# Designing a Minibinder for a Metal-Sulfur Cluster Biosynthetic Enzyme, Variant by Variant

The target is the metal-sulfur cluster biosynthetic enzyme from *Brockia lithotrophica*, or possibly one domain of it. The binder is a 93-residue minibinder that lies against the target mainly through its first two helices.

Target sequence: MEFDEIDLTDIAPINFVGVSEEEKEKILDALGKVVDPEVGVDIINLGLVYDVVRREDGVLHVKMTMTSMGCPFTPLILAETRKALEALRLFPGVEVELVWMPPWDMKTRLSALAKIAFGVFE

Starting design: PKKLSRSQKKRMENLMRVVLSRFRRQVKKVLEEEEEGEGPEEAREELKEEIERAIKKLYKLMEKLKKKYDDEEVEELFEEVIEELNEFLEELA

The predicted pose of the binder on its target:
Amino acid sequence: MEFDEIDLTDIAPINFVGVSEEEKEKILDALGKVVDPEVGVDIINLGLVYDVVRREDGVLHVKMTMTSMGCPFTPLILAETRKALEALRLFPGVEVELVWMPPWDMKTRLSALAKIAFGVFE
Amino acid sequence: PKKLSRSQKKRMENLMRVVLSRFRRQVKKVLEEEEEGEGPEEAREELKEEIERAIKKLYKLMEKLKKKYDDEEVEELFEEVIEELNEFLEELA
Repeated sequence: MEFDEIDLTDIAPINFVGVSEEEKEKILDALGKVVDPEVGVDIINLGLVYDVVRREDGVLHVKMTMTSMGCPFTPLILAETRKALEALRLFPGVEVELVWMPPWDMKTRLSALAKIAFGVFE
Repeated sequence: PKKLSRSQKKRMENLMRVVLSRFRRQVKKVLEEEEEGEGPEEAREELKEEIERAIKKLYKLMEKLKKKYDDEEVEELFEEVIEELNEFLEELA
């Protein structure tokens, strides 16, 4: 993948479809404001976001996961994700879909800085 | 060389604040438990080693970023965080 800005902290890859480079930057900024309150880390550095796809009708469809199925903050994080993207006023709608496949894995999804924050030194 | 975007810098700043907050809490807990005669044996030494590993990884990450980006503000952020982690090591000395 040739995303130099994504390689900065070994942030887990996000599949962007149908968005410009300028839109991609604004989307990442908005998503970076969404923090998992249990750990204090934004969902980008946690690697929770898998896909960001602009549909033909212009609606932004986001597929994301959680660190575990039992997370009590799941509804909040999903709602905050939708709100942050809606606040951009770039899309006629935003749909956030919770997915469990592929399963979230801390070794492959945490950014380099997030690994330091979690005490994962491998 | 490129510059980091504003959003990249902001995410880095927030995450580094999380790193410092985590270690601050651990240092406080270890020292309080020692004062009360509680906690695992060698908890202090294990925390020191963990902080030292974090510092080493931060230096490595900073060097990696310097190869891709020419951004003085990012270097200053890394150096500031490393300095604070060294202060934690002094508290545990």

In the starting design, helix 1 of the binder supplies a greasy face. L15 touches V41, N45, L113 and A114 of the target, M16 meets L113, and V19 rests on I116 and A117. Nearby, the side chain of R22 hydrogen-bonds to the backbone of A117. Helix 2 runs alongside: E50, R53, A54 and K57 lie against F121 of the target, L58 meets I116, and L61 covers A112 and L113. At its far end, K64 and K68 form salt bridges with D10 and D7. L4, in the loop before helix 1, touches L8.

Each variant below changes the running best, meaning the best design so far. Both the structures and the outcomes are computer predictions made at the binding interface, not laboratory measurements.

## 1. S5→R + L15→I

S5 sits in the binder's leading loop and has no steady contact with the target. L15 is in the middle of helix 1, against V41, N45, L113 and A114.

Predicted affinity increases greatly, so both mutations are carried forward. R5 now reaches I6 and E25 of the target, while I15 keeps all the contacts of the old leucine. The backbones of R6 and S7 also gain hydrogen bonds to E25, though L4 and M12 let go of L8. A positive charge beside acidic E25 is a plausible source of the gain, but the two mutations came together and their shares can't be separated.

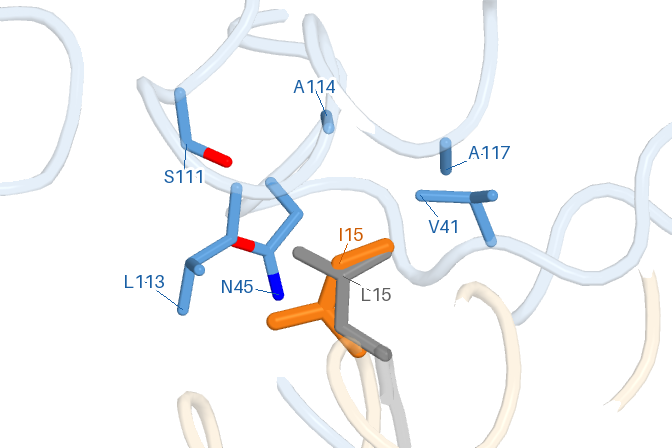
Close-up of L15→I, with the old side chain in gray, the new one in orange and target residues including V41, N45, L113 and A114 in blue. Dashes in these pictures mark polar contacts in a single prediction; only those that persist from model to model count as bonds in the text.

## 2. K10→L + I15→K

In the running best, K10 on helix 1 forms a salt bridge with D29 of the target. I15 fills the greasy spot formed with V41, L113 and A114, next to N45.

This pair makes predicted affinity fall sharply, and the running best stays. The model no longer places either new side chain reliably, so their contacts can't be read. The likely problem is a charge put among greasy neighbors at position 15, while K10→L removes a charge that had an acidic partner.

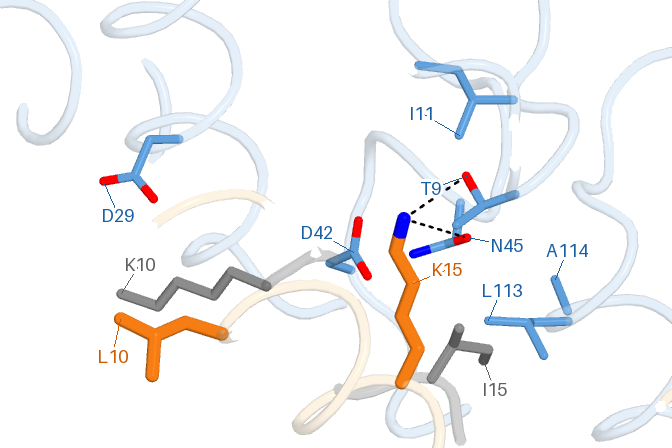
Close-up of I15→K and K10→L near D29, N45, L113 and A114 of the target.

## 3. R5→A

R5, in the leading loop, lies against I6 and E25 of the target. Alanine removes both its length and its charge.

Predicted affinity hardly changes, and R5 stays in the running best. A5 has only a slight contact with E25, and the backbone hydrogen bond from R6 to E25 disappears. Meanwhile, the side chain of R11 gains a hydrogen bond to the backbone of L28 and a contact with G32. These shifts may offset one another. At this stage, at least, the arginine does not look essential.

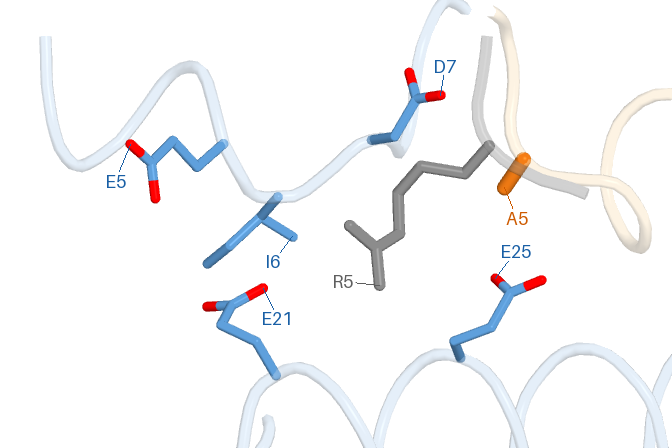
Close-up of R5→A near I6 and E25 of the target.

## 4. A54→Q

A54 is a small residue on helix 2 that touches F121, near the end of the target chain. Glutamine is longer and polar.

The prediction comes out about level with the running best, which is kept. Q54 touches I116 instead of F121, and both R53 and K57 lose their contacts with F121. I15 gains one with A117. The model seems to tolerate a modest polar side chain here, even though the contacts with F121 thin out.

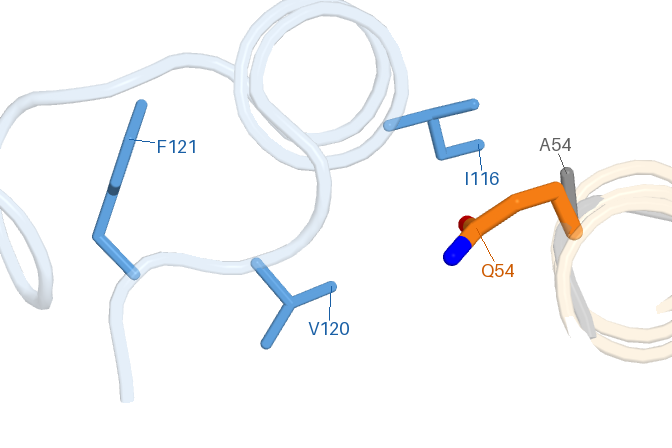
Close-up of A54→Q near I116 and F121 of the target.

## 5. R6→F + L61→F

R6 starts helix 1, and its backbone, not its side chain, hydrogen-bonds to E25. L61 on helix 2 covers A112 and L113 of the target.

Predicted affinity decreases, so neither phenylalanine is kept. F6 finds no steady partner on the target. F61 still touches L113 but trades A112 for L8. At the start of the helix, S7 also loses its backbone hydrogen bond to E25 and its contact with L28. A bulky greasy ring with nothing to cover at position 6 may be part of the cost, though the pair doesn't show which mutation matters more.

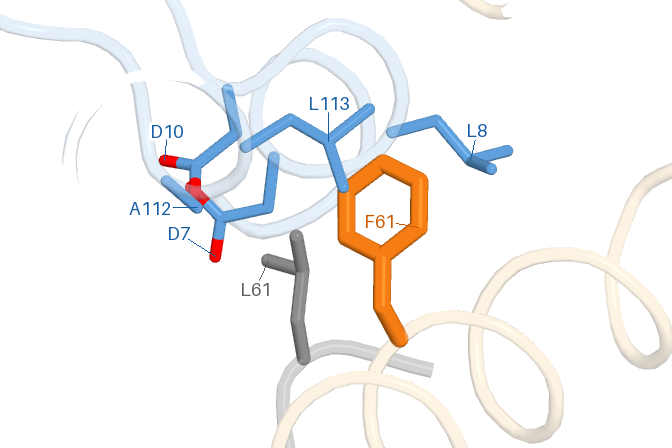
Close-up of L61→F near L8, A112 and L113 of the target.

## 6. M12→L

M12 sits on helix 1 against D10 and L113 of the target. Leucine is also greasy, but shorter and branched.

Here predicted affinity increases, and L12 joins the running best. Its own contacts are slight, with T9 and L113, so they don't explain the gain. The changes nearby are more suggestive: R5 forms a salt bridge with D29, S7 hydrogen-bonds to D29, and L4 returns to L8. In exchange, the backbone hydrogen bonds from R6 and S7 to E25 are lost. The benefit may come through this rearrangement, but the contacts alone can't prove it.

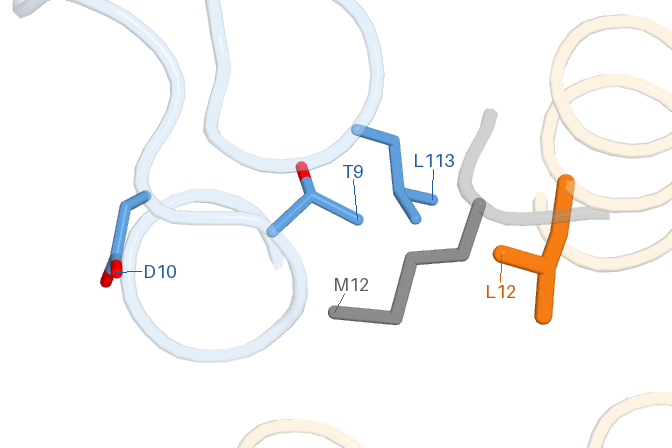
Close-up of M12→L near T9, D10 and L113 of the target.

## 7. R5→Y + R22→F

R5 now forms salt bridges with E5, E25 and D29, an acidic cluster on the target. R22, farther along helix 1, lies against A117.

Swapping both arginines for aromatics brings a large drop in predicted affinity, and both arginines stay. Y5 has no steady contact, while F22 still touches A117. Losing the charge at position 5 may contribute, but R5→A cost little in an earlier running best, so that is unlikely to be the full explanation.

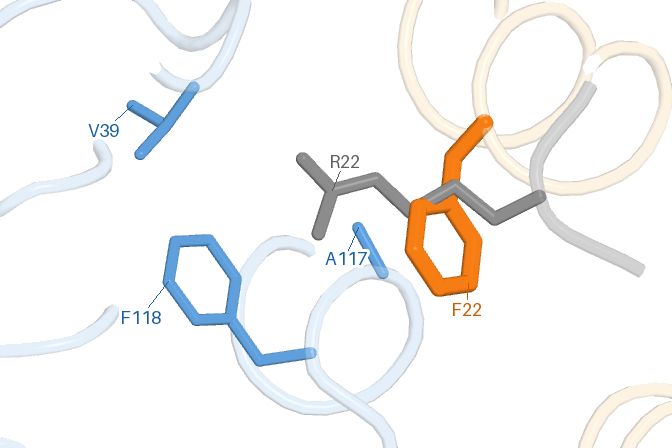
Close-up of R22→F near V39, A117 and F118 of the target.

## 8. S7→L + K68→R

S7, near the start of helix 1, touches D29 and hydrogen-bonds to it. K68, at the end of helix 2, forms a salt bridge with D7 of the target.

The two mutations leave predicted affinity about where it was, and the running best is unchanged. L7 still touches D29 and adds K33. R68 loses the salt bridge with D7 and makes only light contact with E5 and I6. Neither polar interaction appears decisive here, although opposite effects from the two mutations could be canceling out.

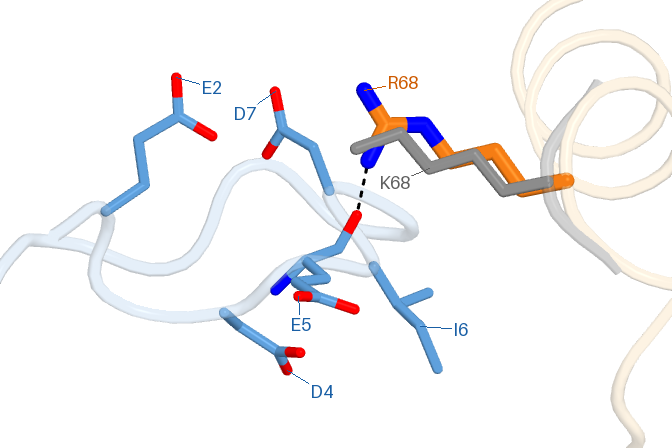
Close-up of K68→R near E5, I6 and D7 of the target.

## 9. K57→D

K57 on helix 2 rests against I116 of the target. Aspartate is shorter and reverses the charge.

There is no clear change in predicted affinity, and K57 is retained. D57 still touches I116. Since I116 is uncharged, the sign of the charge facing it may matter little.

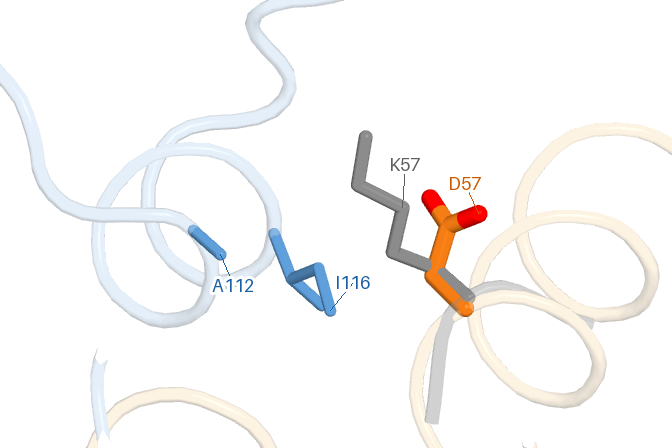
Close-up of K57→D near A112 and I116 of the target.

## 10. L12→I + E50→V

L12, which came in with an earlier variant, makes light contact with T9 and L113. E50, near the start of helix 2, touches F121 of the target.

Predicted affinity decreases, and the running best holds. Yet I12 still meets L113, V50 still meets F121, and R11 even gains a contact with I44. The contacts don't explain the loss, and the pair doesn't show which mutation is responsible.

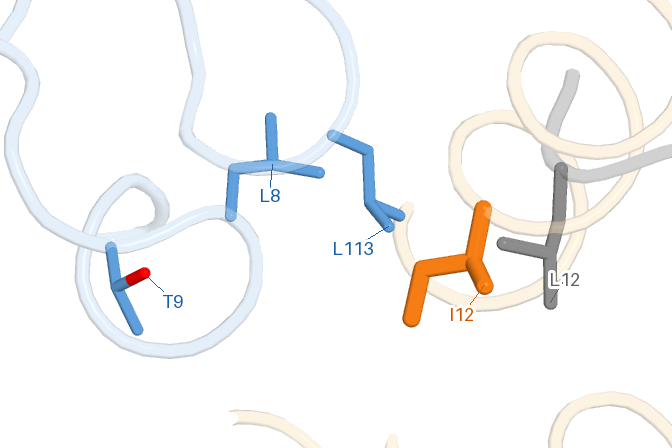
Close-up of L12→I near L8, T9 and L113 of the target.

## 11. V19→I + S21→R + Q26→R + K64→R

V19 on helix 1 sits against I116 and A117 of the target. S21 and Q26, farther along the same helix, have no steady contacts. K64 on helix 2 forms a salt bridge with D10.

Together these mutations raise predicted affinity, and all of them are carried forward. I19 keeps its old contacts and adds L113. The side chain of R21 hydrogen-bonds to the backbone of V39. R64 keeps the salt bridge with D10, touches L8, and adds side-chain hydrogen bonds to the backbone of D7 and L8. Y69 also meets L8, while L4 loses it. R26 still touches nothing steadily. Larger side chains finding more partners is a reasonable explanation, but the credit can't be divided among the mutations.

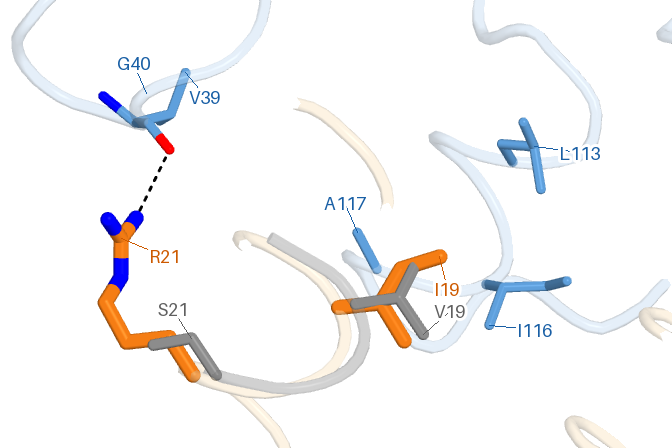
Close-up of V19→I and S21→R near V39, L113, I116 and A117 of the target.

## 12. E46→K

E46 lies near the start of helix 2 and has no steady contact with the target. Lysine reverses its charge.

Predicted affinity stays essentially level, so E46 remains. K46 finds no steady partner either, which fits a position that faces away from the interface or sits beyond its edge.

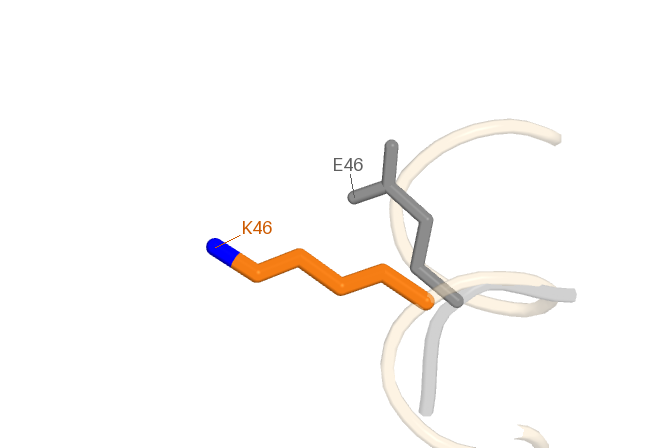
Close-up of E46→K, with no target residue close enough to be drawn.

## 13. R22→M

The side chain of R22 on helix 1 hydrogen-bonds to the backbone of A117 and lies against A117 and F118 of the target. Methionine is uncharged and greasier.

Predicted affinity is nearly the same, and R22 stays. M22 makes only light contact with V39, A117 and F118. The model gives up the hydrogen bond at little cost, perhaps because a greasy side chain also suits these neighbors.

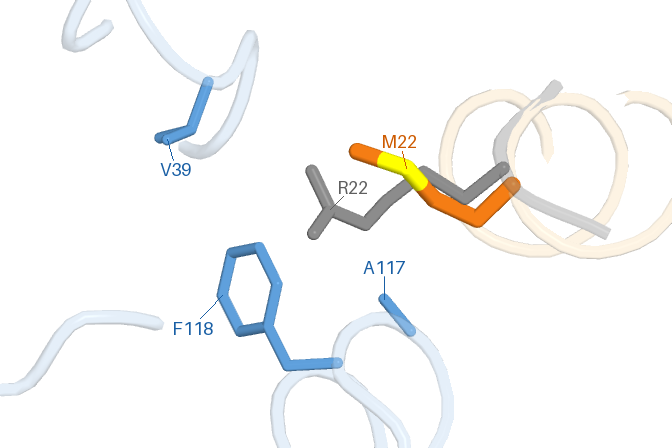
Close-up of R22→M near V39, A117 and F118 of the target.

## 14. K10→E + R22→M

This variant repeats R22→M, at the residue bonded to the backbone of A117, and adds a charge reversal at K10. K10 no longer has a steady contact in the running best.

Again, predicted affinity barely moves, and neither mutation is kept. E10 has no steady contact, and M22 touches V39, A117 and F118 as lightly as before. Since R22→M alone gave the same result, K10→E seems to add little, as might be expected of a side chain without a partner.

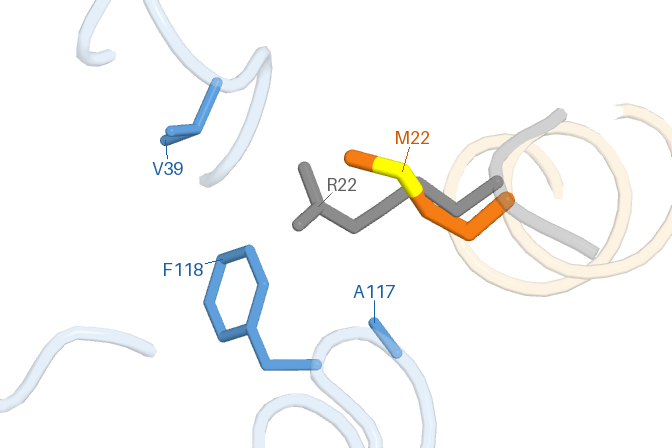
Close-up of R22→M, made together with K10→E, near V39, A117 and F118 of the target.

## 15. R5→F + I15→L + F23→L + K57→E

R5 forms salt bridges with E25 and D29. I15 touches V41, L113 and A114, F23 has a light contact with I116, and K57 lies against I116 and F121 of the target.

The combination is predicted to bind far more weakly, so the running best stands. F5 keeps a contact with E25 but not the salt bridges. L15 even adds N45, E57 keeps both of its neighbors, and L23 touches nothing steadily. Nearby, N14 loses its side-chain hydrogen bond to the backbone of G40, I19 loses L113, and R22 loses A117. These losses may account for part of the drop, but no single mutation can be blamed.

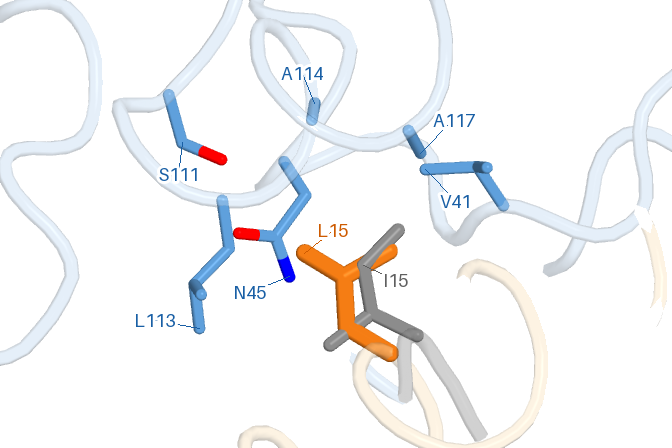
Close-up of I15→L near V41, N45, L113 and A114 of the target.

## 16. S7→R + K57→L + R64→Y + Y69→R

S7 hydrogen-bonds to D29, and K57 touches I116 and F121. R64 forms a salt bridge with D10 and hydrogen-bonds to the backbone of D7 and L8. Y69, in the loop after helix 2, rests on L8 of the target.

Predicted affinity decreases by a wide margin, and none of the four is kept. R7 touches D29 but comes close to K33, which is also positively charged. L57 gains F3, and Y64 meets D4, I6 and D7 without the old salt bridge. R69 has only a faint contact with T9. Crowding of like charges at K33 and the loss of the charge pair with D10 are both plausible costs.

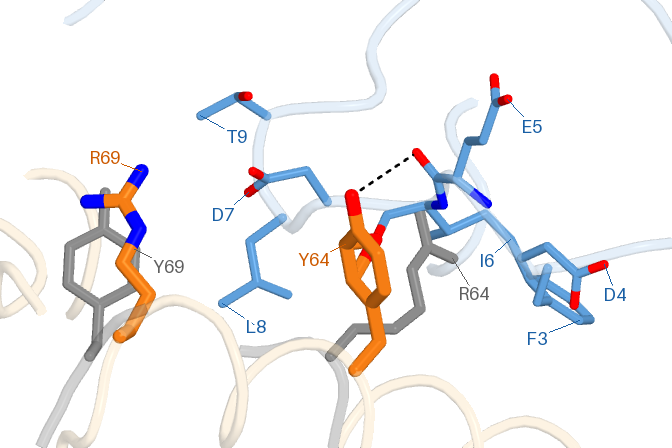
Close-up of R64→Y and Y69→R near D4, D7, L8 and T9 of the target.

## 17. N14→L + V18→S + E50→Y + A54→Y

On helix 1, the side chain of N14 hydrogen-bonds to the backbone of G40, and V18 touches G40 and V41. On helix 2, E50 and A54 both lie against F121 of the target.

The result is a steep fall in predicted affinity, leaving the running best in place. The model can't settle any of the new side chains, so there are no contacts to interpret. Replacing greasy V18 with polar serine beside V41 could hurt, as could losing the hydrogen bond from N14, but the variant doesn't separate these from the two tyrosines.

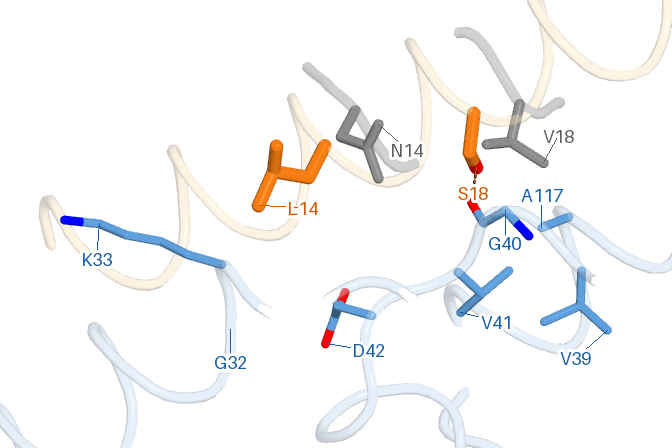
Close-up of V18→S and N14→L near G40 and V41 of the target.

## 18. R5→K + F23→M

R5 forms salt bridges with E25 and D29 of the target. F23 on helix 1 has a light contact with I116.

Predicted affinity decreases, and both original residues stay. K5 keeps the salt bridge with E25 but not the one with D29, and M23 has no steady contact. L4 regains L8, while R64 loses its hydrogen bond to the backbone of D7. Lysine pairing with one acid where arginine pairs with two may explain some of the loss, though F23→M could also contribute.

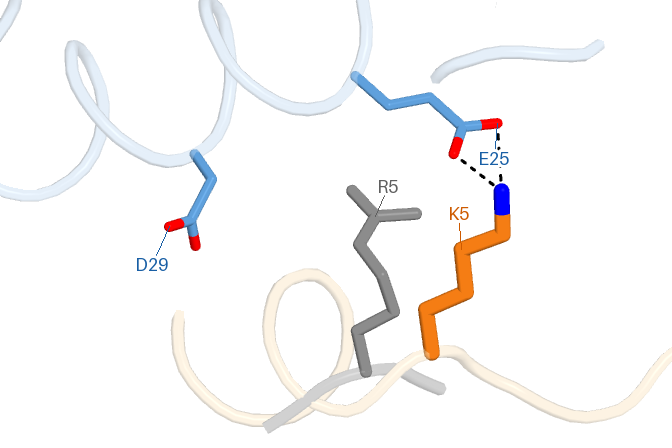
Close-up of R5→K near E25 and D29 of the target.

## The best design

The overall best is the design from variant 11. It combines S5→R, M12→L, L15→I, V19→I, S21→R, Q26→R and K64→R, and its predicted affinity is far higher than that of the starting design.

Final design: PKKLRRSQKKRLENIMRVILRRFRRRVKKVLEEEEEGEGPEEAREELKEEIERAIKKLYKLMERLKKKYDDEEVEELFEEVIEELNEFLEELA

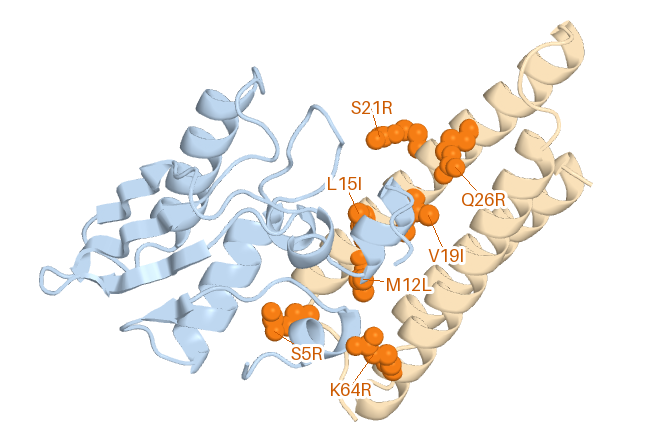
The whole final complex, with the target in pale blue, the binder in pale orange, and the side chains that differ from the start as orange spheres.

## What this target wants from a binder

The predictions favor a greasy stripe on helix 1. Positions 15, 16, 18 and 19 cover V41, L113, A114, I116 and A117 of the target, and they call for uncharged, greasy side chains. Isoleucine appears at 15 and 19 in the best design. Lysine at 15 and serine at 18 appear only in variants that fell sharply, each with other mutations. At position 12, leucine is the clearest single gain, since it was tested alone, even though its contacts don't show why.

Around that stripe, the target offers acids and open backbone. E25 and D29 suit an arginine at position 5, and D10 suits one at 64, which also bonds to the backbone of D7 and L8. The evidence at 5 is mixed: alanine did about as well in an earlier running best, while tyrosine, phenylalanine and lysine lost ground only alongside other changes. R21 and N14 reach the backbone of V39 and G40, but neither was tested alone.

Helix 2 completes the site. L58 and L61 cover I116, A112 and L113, while E50, R53, A54 and K57 border F121. This edge looks forgiving: glutamine at 54 and aspartate at 57 each changed little on their own. Position 22 also accepts methionine, and position 46 appears to have little influence.

The predictions advise against putting charge into the greasy stripe, placing a positive charge near K33, or adding large aromatics where they find no partner. They also suggest caution with several changes at once. The large combinations near the end all fell sharply, and they leave open which change did the damage.